The starting design is a nanobody modelled against a helical face of a DNA-binding protein from Gammaproteobacteria. Its CDR3 loop lies across the helices, while CDR2 meets an acidic patch alongside.

Target: MSIDQISLPKGVGPHAAKLLDAITGASTYEELNRAGGKAEGFVLGLESAKAIKSQIAESLYVAYDDAASNRAGELKG

Starting binder: DVQLVESGGGLVQPGGSLRLSCAASGFTFSSLSMGWFRQAPGKEREFIGAIRKNSDSTYYAVSEKGRFTISRDNSKNTLYLQMNSLRPEDTAVYYCAAVNSPLLIPVPGHYDYWGQGTLVTVSS

Predicted complex (target, then binder):
Amino acid sequence: MSIDQISLPKGVGPHAAKLLDAITGASTYEELNRAGGKAEGFVLGLESAKAIKSQIAESLYVAYDDAASNRAGELKG
Amino acid sequence: DVQLVESGGGLVQPGGSLRLSCAASGFTFSSLSMGWFRQAPGKEREFIGAIRKNSDSTYYAVSEKGRFTISRDNSKNTLYLQMNSLRPEDTAVYYCAAVNSPLLIPVPGHYDYWGQGTLVTVSS
């Protein structure tokens, strides 16, 4: 599932996409882990503030997992 | 003290099956994301898959093509890796890993806790 298909509160989508771009653009495993941590903090904040429900939070985590897996494969060679 | 101890490795024939166990202690079992990596001789650790903290959601490396299944038993504080249709290429030391993150990033540096590994040898 791509991040564009996830139903997000108004104004949240562009930030979610920026975090995805940081993951897909990471040039080292260290940068990838750091970008993942920022994405995790964003989703946790949204869920804690009750701006999104757990199902949406999980969809975001899955989208970020997919991006990280793809980018890690690209960095490996 | 988080501790992870793998077991169940051994010698198996090609085409066979094996179930690895990772006994966990020192944390509320489902409160960490947990997963499996392997390292063949001369290669880097390779992500197999993981199960997300506080969830039954699993994620697998694309390369595994459905031969491996990750599960956990919260009553036994144990993570499992079921491996089917084993090939000589699956010969490796298998590691259990854990992290306090809902993300299942497939790089070793993401995971904070590791077991010592269990050897699986697939040979005729």

Numbering runs sequentially along each chain, with no antibody scheme. In CDR2, the binder's R52, S57 and Y59 meet the target's D65, E58 and D66, respectively. In CDR3, S101 through V107 cover a surface that includes target Y29, E40, Y61 and A68.

All structures and outcomes here are computed, so experiments might tell a different story. Each candidate makes replacements in the running best binder, initially the starting design.

Problem: Could you check whether S57->R/P106->Y gives the target a stronger partner than the running best?

Solution: No, a far weaker one is predicted. Originally, S57 hydrogen-bonds to target E58 and P106 rests against target A68 and S69. Both replacements are bulky, so crowding is plausible, but there is no reliable pose to confirm it.

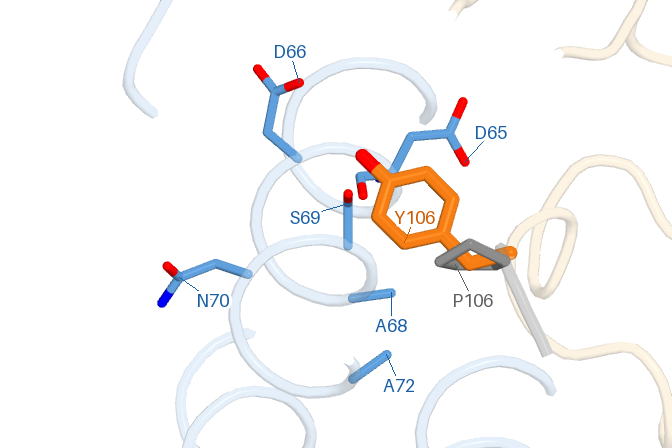
P106->Y overlaid on the earlier pose near target A68 and S69, with the old side chain gray, the new one orange and target residues blue. Only one of the repeated predictions is pictured each time, with dashes for its possible hydrogen bonds; only those that persist from model to model count as bonds in the text.

Problem: Does binding survive V107->K/H110->N intact?

Solution: No, predicted binding weakens sharply, and the candidate cannot be placed with confidence. Lysine puts a charge where valine lay against target Y29, which may be costly. H110, further along CDR3, only grazed target N33.

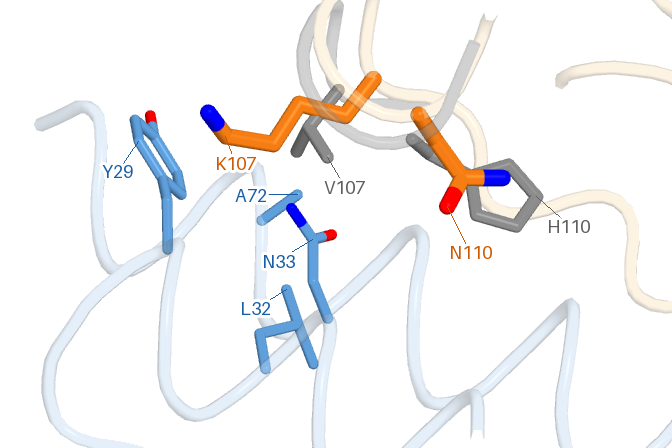
V107->K/H110->N near target Y29 and N33.

Problem: Would Y59->W/H110->N likely compromise the binder's hold?

Solution: Yes, severely in the model, which finds no convincing pose. Y59 lies along target D65, D66 and S69 and hydrogen-bonds to D66. Tryptophan is larger and lacks the hydroxyl, though the other replacement may share the blame.

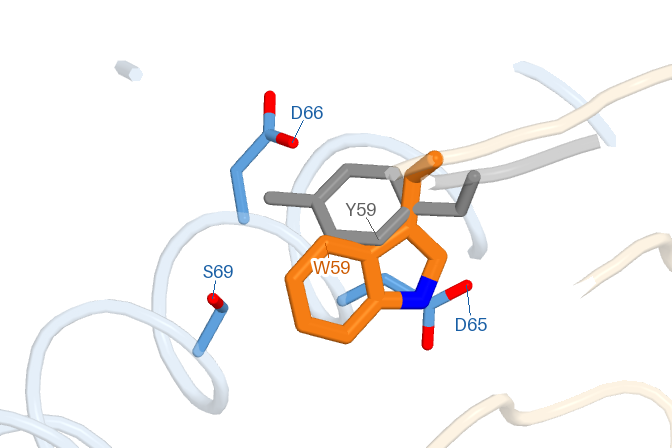
Y59->W beside target D65, D66 and S69.

Problem: What happens to affinity when L104->G/P106->K is introduced?

Solution: Predicted affinity falls steeply, leaving the pose uncertain. L104 held target D65 through a backbone hydrogen bond. Glycine could keep that bond, but adding glycine while removing proline may make the loop too flexible.

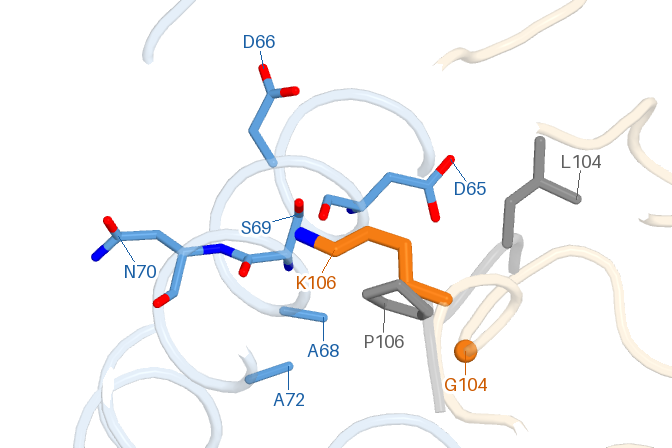
L104->G/P106->K overlaid on the earlier pose near target D65, A68 and S69.

Problem: How does S101->T/H110->L stack up against the running best?

Solution: Behind it on computed binding. Threonine keeps serine's hydrogen bond to target E40, and leucine makes fuller contact with target N33. Elsewhere, R52 reaches target Y61, but I105 and P106 both leave target A68, which may outweigh the gains.

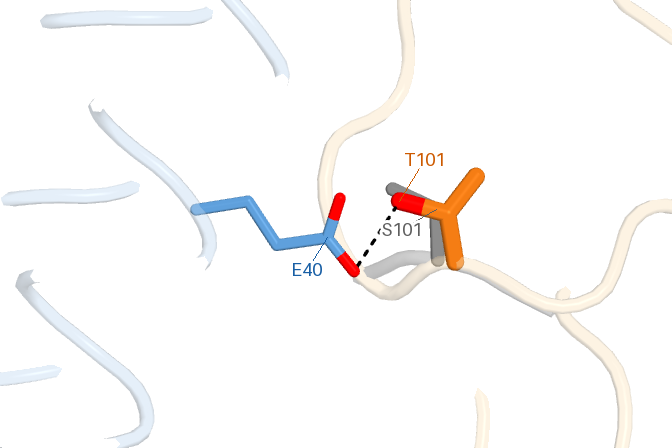
S101->T beside target E40.

Problem: Would R52->N/I105->L bind better or worse than the running best?

Solution: Worse, by prediction, and in a different pose. R52's salt bridge to target D65 disappears, with N52 hydrogen-bonding to target Y29 instead. Position 105 moves from target A68 to N33. Losing the positive charge may loosen CDR2 from the acidic patch.

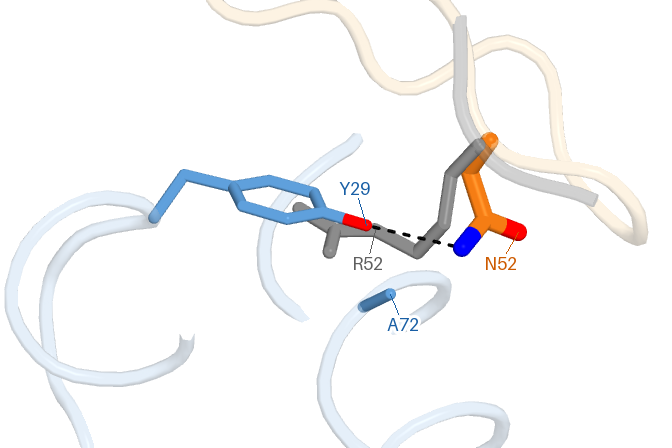
R52->N near target Y29 and A72, with the old binder overlaid on the new pose.

Problem: Does S57->Y/L103->V give the target a stronger partner?

Solution: No, a much weaker one is expected, with no dependable pose. L103 nestles among target G36, E40 and Y61, where a shorter valine may fall short. Tyrosine may also be too big to reproduce serine's hydrogen bond to target E58.

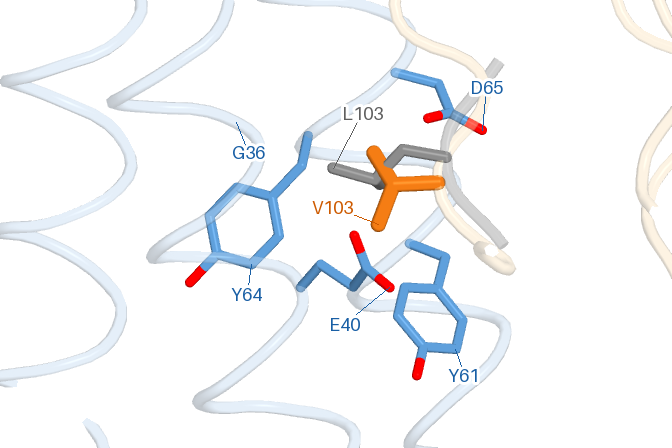
L103->V among target G36, E40 and Y61.

Problem: Does binding come through R52->Y/N100->H intact?

Solution: No, modelled binding drops greatly and the placement is unresolved. N100 in CDR3 only brushed target E40. Suspicion falls more naturally on tyrosine, which cannot form a salt bridge with target D65, but neither replacement is tested alone.

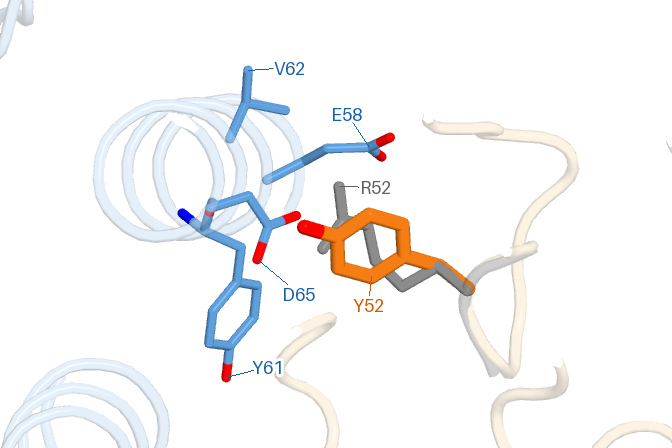
R52->Y overlaid on the earlier pose near target E58, Y61 and D65.

Problem: Is S101->Y/L104->H likely to compromise the hold?

Solution: Yes, the predicted hold is far poorer. A large ring replaces the small serine bonded to target E40, and a polar ring replaces the leucine against target D65. Either may fit badly, though no trustworthy pose shows how.

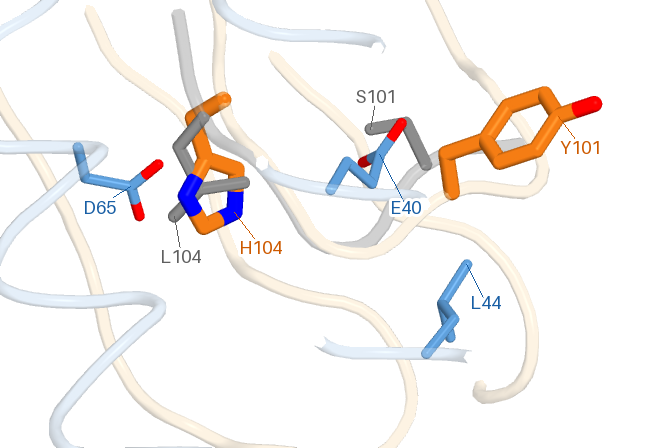
S101->Y/L104->H near target E40, L44 and D65.

Problem: What does R52->F/S57->K do to affinity?

Solution: Computed affinity plunges, and no clear pose emerges. Phenylalanine gives up the salt bridge to target D65. Lysine might seem a good match for serine's partner, target E58, but a charge at 57 does not rescue this candidate.

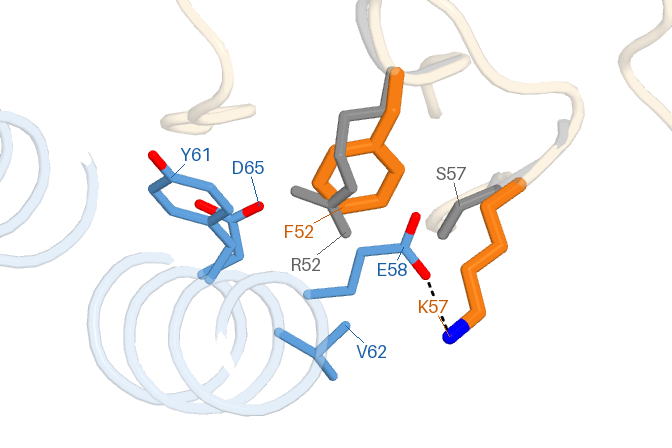
R52->F/S57->K near target E58 and D65.

Problem: How does P102->Y/L103->Q compare with the running best?

Solution: Far behind in predicted binding, without a credible pose. Proline and leucine both press against target E40 and Y61. The replacements relax the backbone and make a greasy side chain polar, either of which could unsettle that fit.

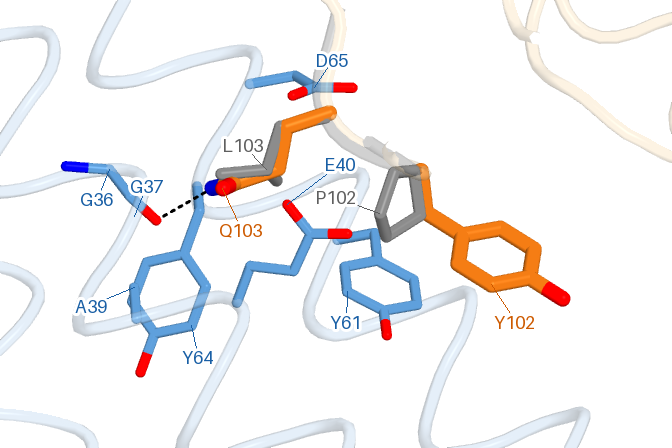
P102->Y/L103->Q near target G36, E40 and Y61.

Problem: Would R52->N/I105->M bind better or worse?

Solution: Worse, the model says. Methionine keeps isoleucine's contact with target A68 and extends to L32 and G36, while other contacts shift. However, N52 offers target D65 only a hydrogen bond in place of a salt bridge, again suggesting that the charge matters.

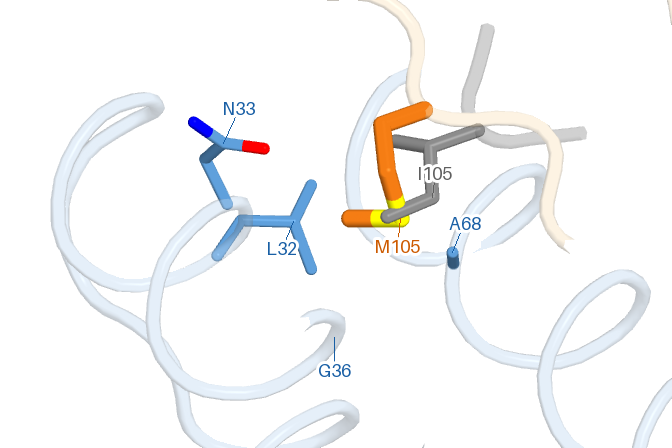
I105->M among target L32, G36 and A68.

Problem: Could V107->I/H110->F give the target a stronger partner?

Solution: No, a roughly equivalent one is predicted. Isoleucine preserves valine's contact with target Y29, and both new side chains lean on target N33. The extra contact brings no clear benefit, so the starting design remains the running best.

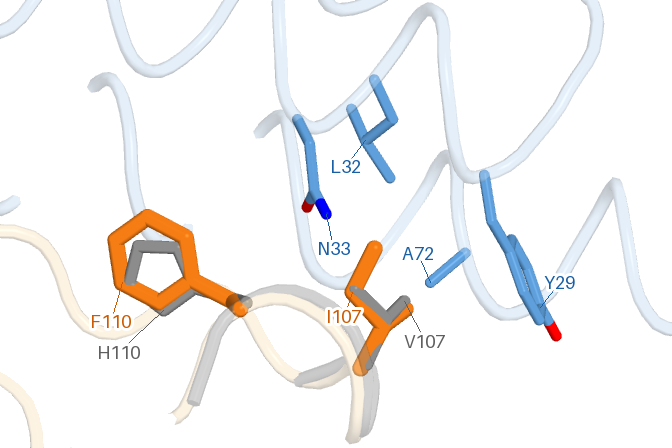
V107->I/H110->F near target Y29 and N33.

Problem: Does binding survive R52->K/L104->T intact?

Solution: Yes, and it is predicted to improve. Lysine retains the salt bridge to target D65, while threonine keeps the backbone hydrogen bond to that residue and adds another. P106 gains target A72 and V107 gains target N33, although L103 leaves target G36 and I105 leaves target A68. Richer polar contact around the aspartate may explain the gain. Both replacements carry forward.

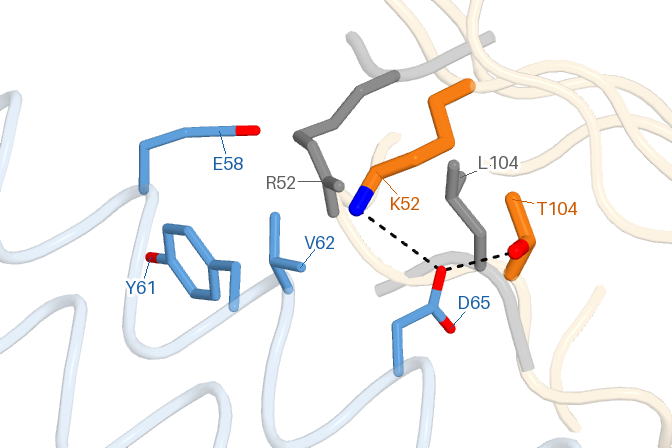
R52->K/L104->T near target E58 and D65.

Problem: Would P102->H/T104->L likely compromise the hold?

Solution: Unlikely; the modelled hold tightens. Histidine keeps proline's contacts with target E40 and Y61, reaches L44, and adds a backbone hydrogen bond to E40, which proline has no amide hydrogen to donate. Restoring L104 drops threonine's extra bond to target D65.

Elsewhere, L103 regains target G36 and H110 hydrogen-bonds to target N33, while Y59 loses its bond to target D66. The new backbone bond plausibly helps, and this candidate becomes the running best.

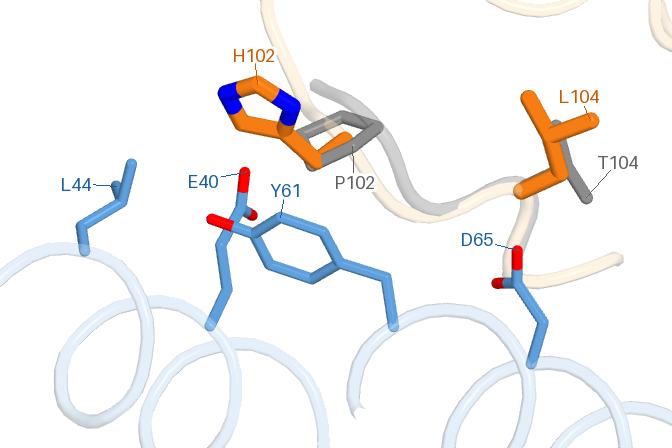
P102->H/T104->L near target E40, L44, Y61 and D65.

Problem: What happens to affinity with L104->Y/P106->F?

Solution: Expected affinity falls a long way, and the pose becomes unreliable. L104's backbone bonded to target D65, while P106 sat against target S69 and A72. Aromatic rings may be too large so close to the helix, and neither is kept.

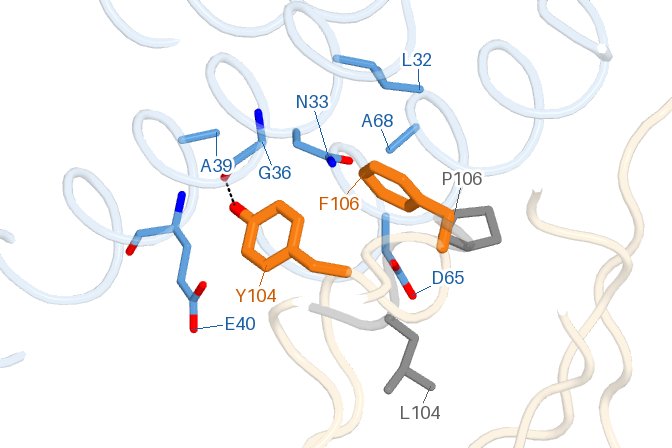
L104->Y/P106->F near target L32, G36, D65 and A68.

Problem: How does K52->R/H110->F stack up against the running best?

Solution: Ahead of it on predicted binding. Lysine by now forms salt bridges with target E58 and D65; arginine keeps both and also lies against E58 and Y61, as suits its broad, flat tip. Phenylalanine trades histidine's hydrogen bond to target N33 for close packing.

S57 and Y59 recover hydrogen bonds to target E58 and D66, respectively, while losses include a salt bridge from binder E46 to target K76. Both replacements are kept, and neither can claim the credit alone.

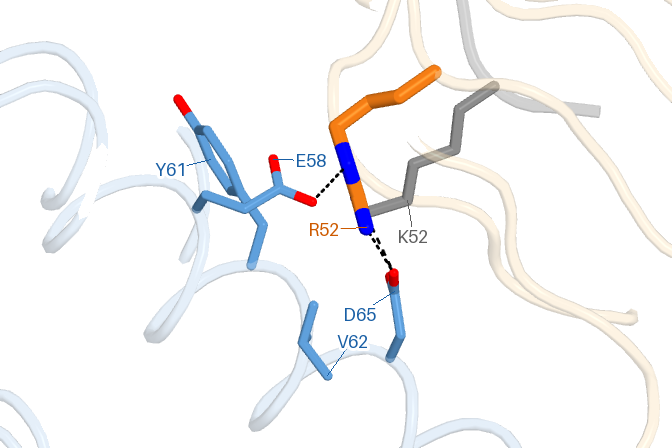
K52->R near target E58, Y61 and D65.

That candidate is the best overall: DVQLVESGGGLVQPGGSLRLSCAASGFTFSSLSMGWFRQAPGKEREFIGAIRKNSDSTYYAVSEKGRFTISRDNSKNTLYLQMNSLRPEDTAVYYCAAVNSHLLIPVPGFYDYWGQGTLVTVSS

With positions 52 and 104 back to their original residues, it differs from the start only by P102->H/H110->F, yet is predicted to bind far better, with a confidently modelled interface.

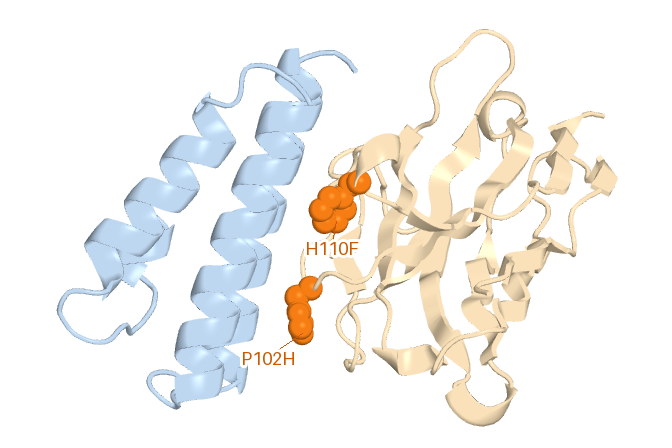
The final complex, with the target pale blue, the binder pale orange and the P102->H/H110->F side chains as orange spheres.

So what does this target want? The predictions favor a positive side chain at binder position 52, facing target E58 and D65, supported by hydrogen bonds from S57 and Y59. In CDR3, they favor a small hydroxyl at 101 and histidine at 102 for target E40, leucine at 103 against target G36 and Y61, and a backbone at 104 that can bond to target D65. Compact nonpolar residues at 105 to 107 cover target A68, S69 and Y29, and phenylalanine at 110 suits target N33, at least alongside binder H102.

The predictions disfavor candidates that neutralize 52, enlarge 57 or 59, shorten 103 or make it polar, put glycine or a ring at 104, swap P106 for something large, or add a charge at 107. Because the replacements come in pairs, these are warnings about combinations, and the cost of each one alone remains uncertain.